# Mutating a nanobody against a Rhizobium DUF6894 protein

The target was a DUF6894 domain-containing protein from Rhizobium.

Target sequence: MSKFYFKTNDNDGTWPGDSSFEFPTLMTAIEQAKKVLAEMAMDGIPDGNGRELSVEVENNDHQAVVVVSLVLNVEYMAPS

Starting nanobody, numbered sequentially along the chain: EVQLVESGGGLVQAGGSLRLSCVASGIILRYGLRAWYRQPPGNERDWVATIRKRSIKYADSVKGRFTVSRDNAKNTLYLQMNSLEPEDTATYYCWDKFNDIWGQGTLVTVSS

Co-folded model of the target and the binder:
Amino acid sequence: MSKFYFKTNDNDGTWPGDSSFEFPTLMTAIEQAKKVLAEMAMDGIPDGNGRELSVEVENNDHQAVVVVSLVLNVEYMAPS
Amino acid sequence: EVQLVESGGGLVQAGGSLRLSCVASGIILRYGLRAWYRQPPGNERDWVATIRKRSIKYADSVKGRFTVSRDNAKNTLYLQMNSLEPEDTATYYCWDKFNDIWGQGTLVTVSS
């Protein structure tokens, strides 16, 4: 088990990971970070074109090791 | 790896107050939908309250007496129960919608 922290960036700002989560591997921490990102999106998708929601996975020393993110892009296409 | 752990239940006299806690691990309570449910002895599990990022809804039977709050720094959900009645006797559960995970429950007994 290793300790990780999740720092989140949503439409309201950036929020520190105050509580540590324990996972057997970084891969399992990443899978949980993806689930947190899904919940963030259910509360509100990115609020502008090219904007992102993100979860930064930090190790026990608070060093970022992975970032998972969602980006909303709207592209207007000509009629075919 | 996702866990919800309720605590704070106990025996209380009618008219009294009690605060329940639900500590979460593996999820971040700032986001998503969480709820309190209760199961009276020998009865079905009843909805008590739902909390989202920006809204809280209550069952009519507890409105004005119960308050849900969240401490994001402690990743803890609270249920403040005031003006308790014997009919509030139940095992209280917190629930996470996304993972469909329940805590083990905490028993509240309200004596007359």

All structures and binding outcomes described here were predicted by computation, and none was measured.

## Trial 1: F98->K

The binder with F98->K in CDR3 was expected to bind less avidly than the starting design, which remained the incumbent. F98 had rested against target K35, A38, E39 and M42, whereas lysine reached only K35 and E39. Reduced hydrophobic packing and a positive charge beside target K35 may both have contributed.

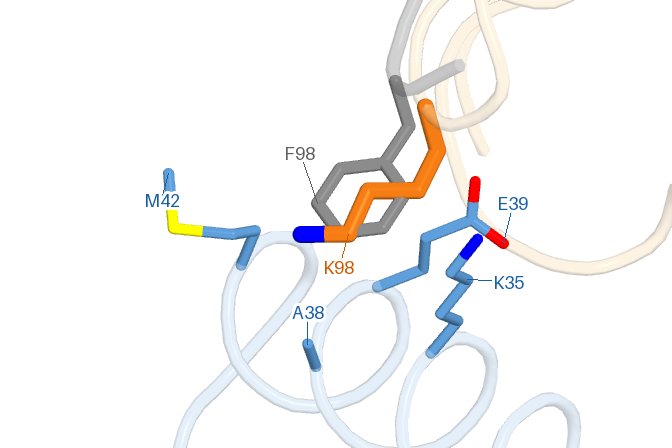
F98->K beside target K35, A38, E39 and M42, with the old side chain gray, the new one orange and target residues blue. The close-ups each come from a single predicted structure, whose polar contacts are dashed; only those that persist from model to model count as bonds in the text.

## Trial 2: I28->L and F98->M

Together, I28->L in CDR1 and F98->M in CDR3 were predicted to strengthen binding, and both were carried forward. L28 stayed against target F6 and F21 but left V36, which binder Y31 now touched. M98 retained target K35 and E39 but lost A38 and M42. These nonpolar replacements may have let the loops settle better, although neither could be credited alone.

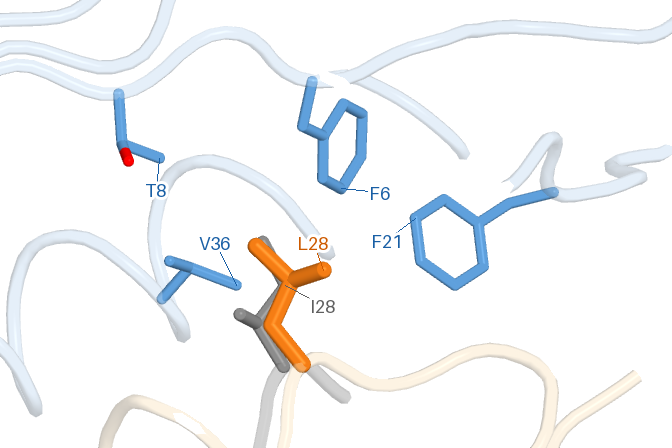
I28->L with target F6, T8, F21 and V36.

## Trial 3: G32->D

G32->D in CDR1 brought a large loss in predicted affinity and was discarded. The glycine backbone had hydrogen-bonded to target D43, but the mutant could not be placed reliably. An added side chain may have crowded the site, with repulsion from target E39 and D43 a possible further cost.

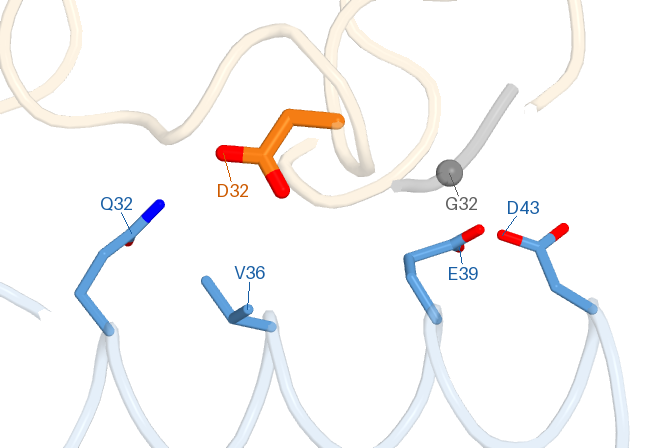
G32->D with target Q32, V36, E39 and D43.

## Trial 4: R30->L and Y31->M

The modelled outcome of R30->L with Y31->M was a large loss of engagement, so the incumbent stood. In CDR1, R30 had lain against target W15, while Y31 had hydrogen-bonded to target T8 and D10 and packed against V36, E39 and M40. No dependable complex emerged. Methionine lacks tyrosine's ring and hydroxyl, but either mutation could have been responsible.

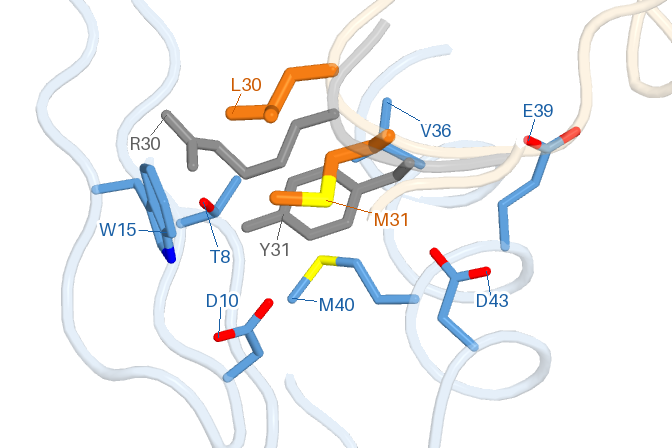
R30->L and Y31->M with target residues including T8, D10, W15 and M40.

## Trial 5: R30->F and G32->Y

Relative to the incumbent, R30->F with G32->Y made the predicted interaction far weaker, and neither was kept. The original residues had contacted target W15 and D43, respectively, whereas the mutant's placement was uncertain. Phenylalanine could in principle stack on tryptophan, but its effect was inseparable from that of replacing glycine with a bulky ring.

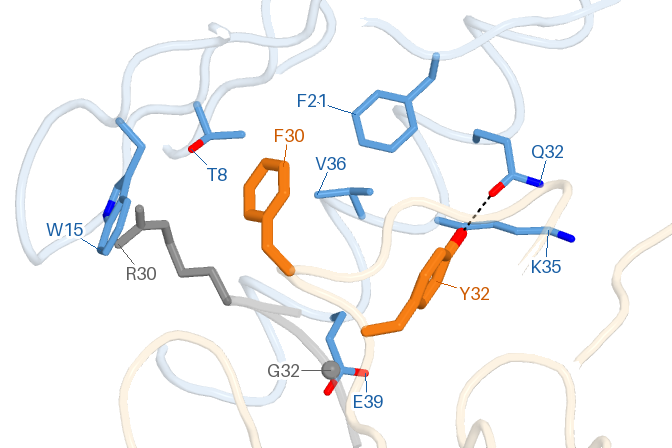
R30->F and G32->Y with target residues including W15, V36 and E39.

## Trial 6: Y31->W

The binder with Y31->W was expected to bind far less avidly than the incumbent and was set aside. Its binding geometry was unresolved. Tryptophan is aromatic, but it is larger than tyrosine and lacks the hydroxyl suited to target T8 and D10. Aromatic character alone therefore seemed insufficient here.

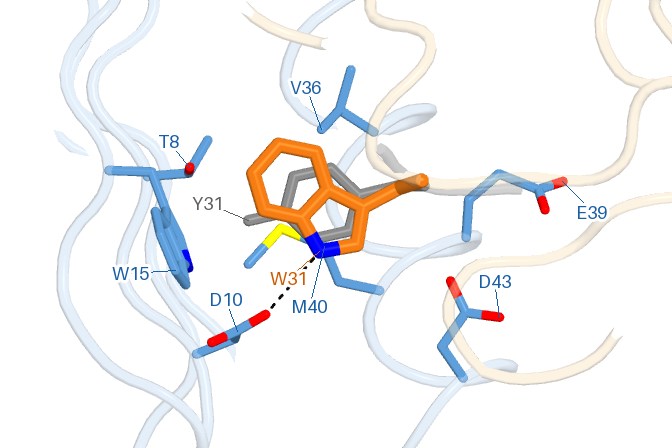
Y31->W with target residues including T8, D10, V36 and M40.

## Trial 7: L33->S

L33->S in CDR1 was predicted to leave binding about unchanged and was not adopted. Both leucine and serine only grazed target E39, consistent with a minor role at the interface. The hydrogen bond from the binder's G32 backbone to target D43 disappeared, suggesting that this bond was not essential by itself.

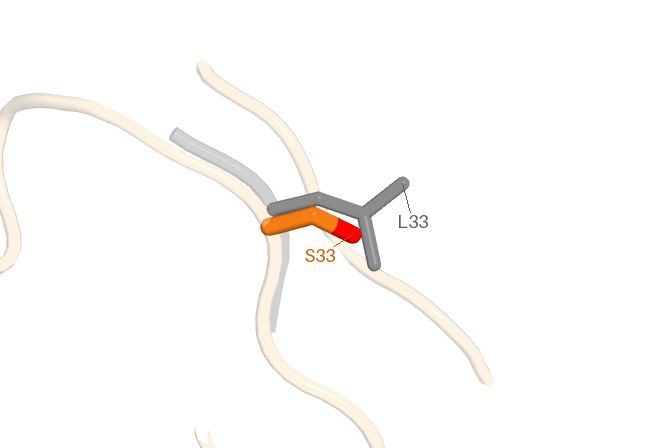
L33->S, with no target residue near enough to be drawn.

## Trial 8: G32->E

G32->E gave a steep fall in predicted affinity, leaving the incumbent in place. Where glycine had bonded to target D43, no trustworthy contacts could be assigned. Glutamate reaches farther than aspartate, but presumably it still brought bulk and negative charge too close to an acidic surface.

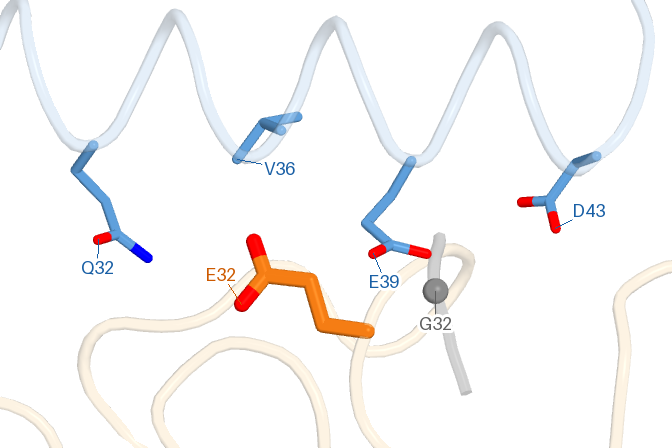
G32->E laid onto the incumbent's pose, with target Q32, V36, E39 and D43.

## Trial 9: R34->K

The computed outcome of R34->K in CDR1 was a large improvement in engagement, and the mutant became the incumbent. R34 had formed a salt bridge with target E39 in the starting design but had since ceased to make steady contact. Lysine restored that bridge. Because the charge was unchanged, the gain probably came from a better fit of the shorter side chain and its compact amino group.

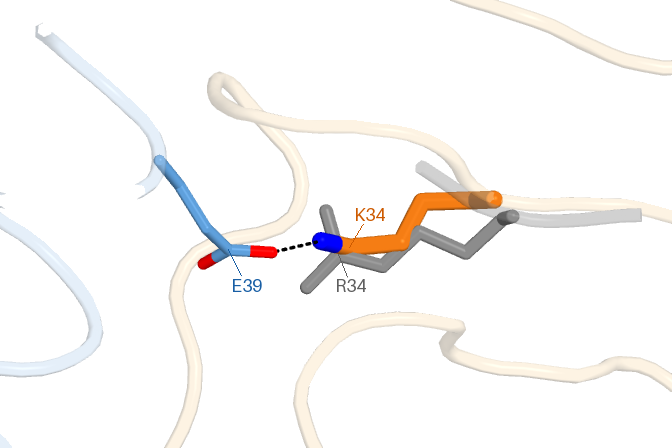
R34->K with target E39.

## Trial 10: Y31->L and G32->N

Compared with the incumbent, Y31->L with G32->N made the modelled interaction far weaker, and the pair was dropped. No reliable binding mode was found. Leucine could not supply tyrosine's hydrogen bonds to target T8 and D10, and asparagine added bulk where glycine had approached target D43. Either change might have sufficed.

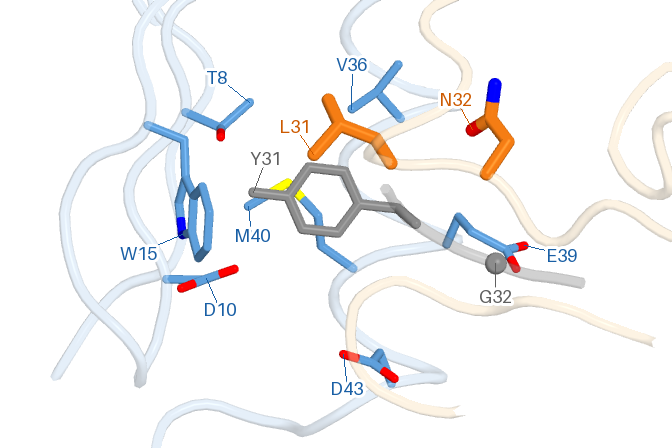
Y31->L and G32->N with target residues including T8, D10 and D43.

## Trial 11: R54->L

The binder with R54->L in CDR2 was expected to bind about as avidly as the incumbent, which was retained. R54 had already lost its initial salt bridge to target D12, and leucine made no lasting contact either. Nearby, binder R52 gained a hydrogen bond to the backbone of target M42, while binder K53 lost its salt bridge to target D12. These shifts may have offset each other.

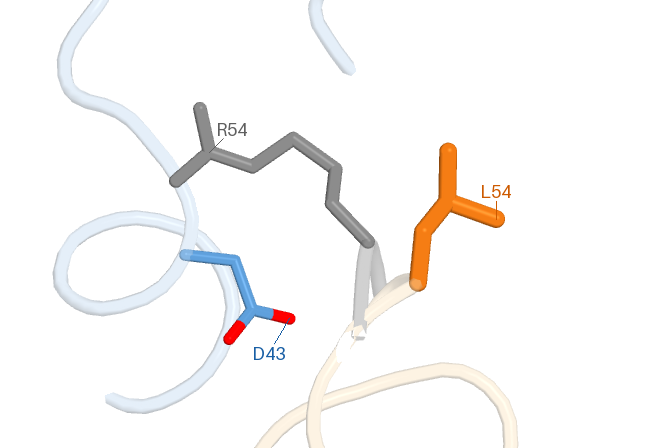
R54->L with target D43.

## Trial 12: I27->G and M98->N

I27->G in CDR1 with M98->N was predicted to weaken binding greatly, and neither was kept. Binder position 27 only brushed target F21 and Q32 before and after. M98 had by now covered target K35, A38 and E39, whereas asparagine touched only E39, to which it hydrogen-bonded. Hydrogen bonds from binder E1 to target E22 and from binder N99 to target K35 also vanished. Lost packing, a loop loosened by glycine, or both could explain the result.

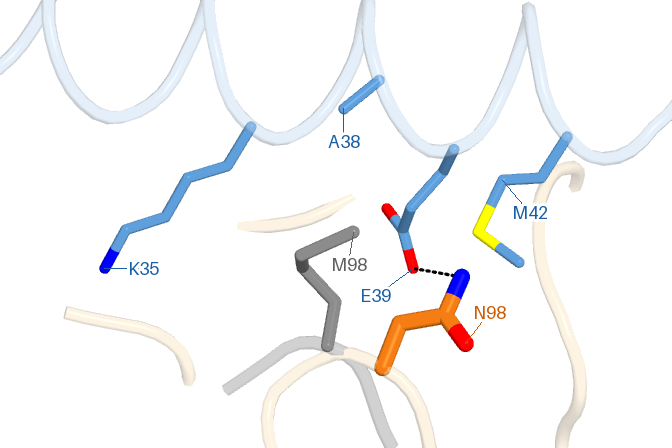
M98->N with target K35, A38, E39 and M42.

## Trial 13: G32->H

G32->H caused a large drop in predicted affinity and was rejected. Histidine preserved the backbone hydrogen bond to target D43 and added packing against E39 and M42, while binder M98 lost contact with target K35. These contacts did not readily explain so large a loss, though accommodating a side chain here may have strained the loop or shifted the binder.

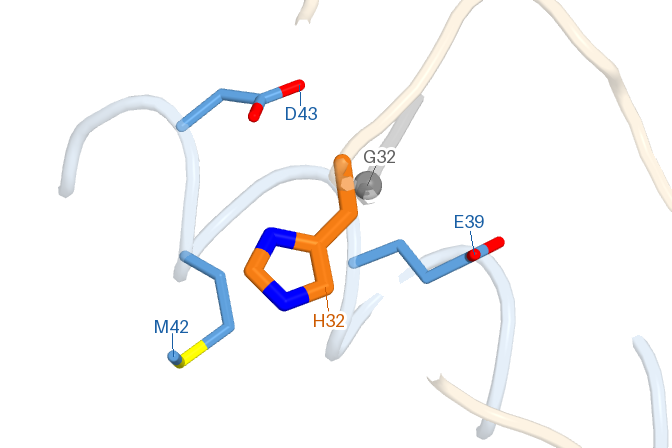
G32->H with target E39, M42 and D43.

## Trial 14: Y31->W and R54->T

The predicted outcome of Y31->W with R54->T was a severe loss of engagement, so the incumbent stayed. The mutant could not be positioned with confidence. R54 had lacked a steady partner, and Y31->W had been damaging alone, so disruption around target T8 and D10 was the likelier cause.

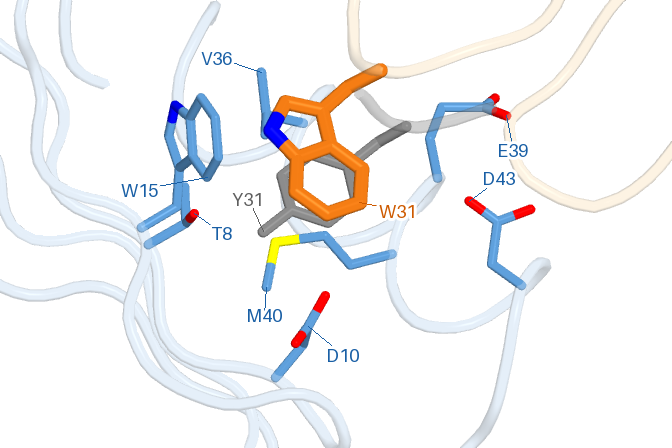
Y31->W with target residues including T8, D10, W15 and E39.

## Trial 15: G32->D and N99->R

Relative to the incumbent, G32->D with N99->R made the computed interaction far weaker, and both were discarded. G32 had bonded to target D43, and N99 in CDR3 to target Q32 and K35, but the new contacts were uncertain. Arginine might have been repelled by target K35, although G32->D had produced a large loss without it.

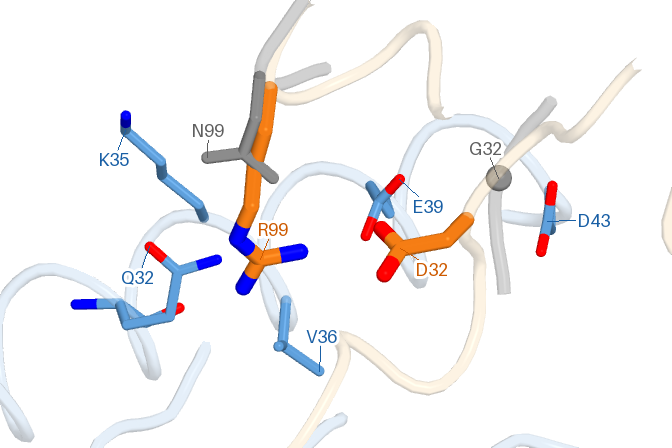
G32->D and N99->R laid onto the incumbent's pose, with target Q32, K35, V36, E39 and D43.

## Trial 16: L28->K and N99->Q

The binder with L28->K and N99->Q was expected to bind much less avidly than the incumbent and was not retained. It yielded no credible complex. Lysine introduced a charge where leucine had met target F6 and F21, while the longer glutamine may have misaligned the hydrogen bonds to target Q32 and K35. The effects could not be separated.

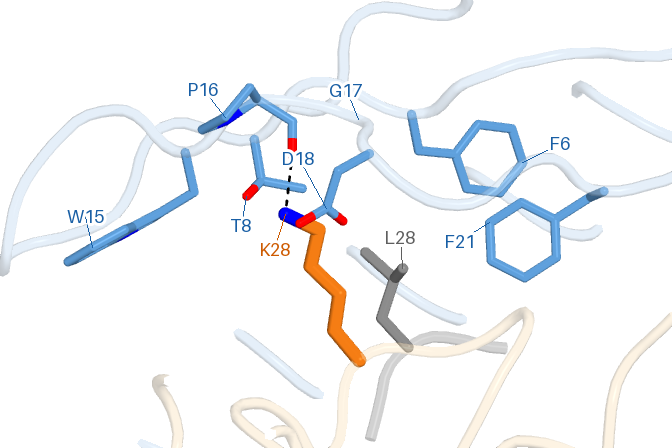
L28->K with target residues including F6, W15, D18 and F21.

## Trial 17: L28->Y

L28->Y was predicted to weaken binding, so leucine remained. Tyrosine kept the packing against target F6 and F21, reached T8 and hydrogen-bonded to the F6 backbone. The added contacts did not account for the loss, but fitting a larger ring or burying its hydroxyl may have cost more than they returned.

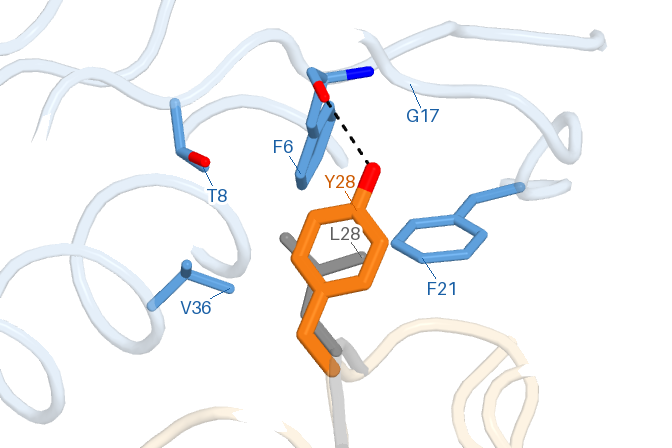
L28->Y with target F6, T8, G17, F21 and V36.

## Trial 18: L29->I

L29->I in CDR1 brought a gain in predicted affinity and was carried forward. Neither residue touched the target consistently. Elsewhere, binder R52 and K53 gained hydrogen bonds to the backbones of target M42 and D43, respectively, while K53 lost its salt bridge to target D12. The benefit was presumably indirect, with the beta-branched isoleucine altering how the loops sat.

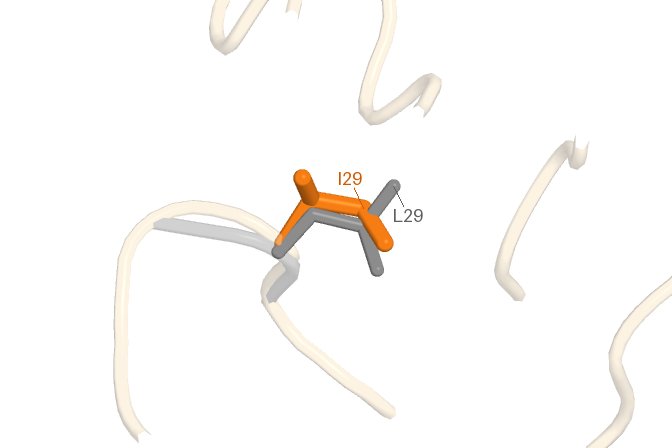
L29->I, with no target residue near enough to be drawn.

## What the target wants from a binder

The best design combined I28->L, L29->I, R34->K and F98->M. It had a confidently modelled interface and was predicted to bind far better than the starting nanobody.

Final sequence: EVQLVESGGGLVQAGGSLRLSCVASGILIRYGLKAWYRQPPGNERDWVATIRKRSIKYADSVKGRFTVSRDNAKNTLYLQMNSLEPEDTATYYCWDKMNDIWGQGTLVTVSS

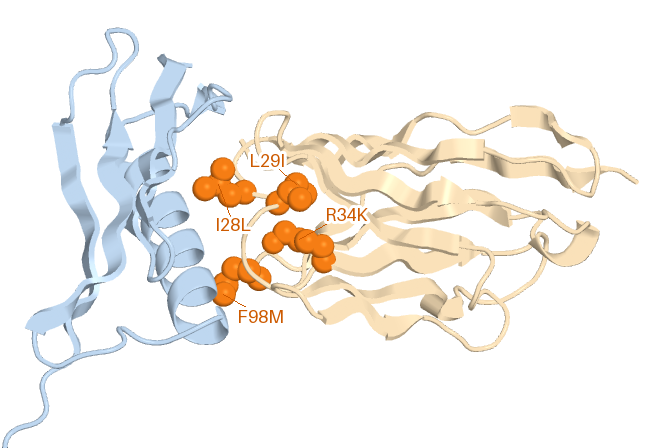
The final complex, with the target pale blue, the binder pale orange and the side chains that differ from the start as orange spheres.

The predictions favored an interface centered on the binder's CDR1: tyrosine at 31 to hydrogen-bond with target T8 and D10, glycine at 32 beside target D43, and lysine at 34 to pair with target E39. They also favored nonpolar side chains of moderate size, with binder L28 against target F21 and binder M98 across target K35, A38 and E39. Isoleucine at binder position 29 appeared to help indirectly.

Binder R30 against target W15, binder R52 and K53 around target D43, and binder N99 bonded to target Q32 and K35 added further contacts, although none of these positions was mutated alone. Binder positions 33 and 54 each tolerated a substitution without benefit.

The predictions disfavored every design that replaced binder Y31 or G32, and those with lysine or tyrosine at 28 or lysine or asparagine at 98, though some of these were tested only in pairs. Conservative changes of shape served this surface better than larger rings that added contacts.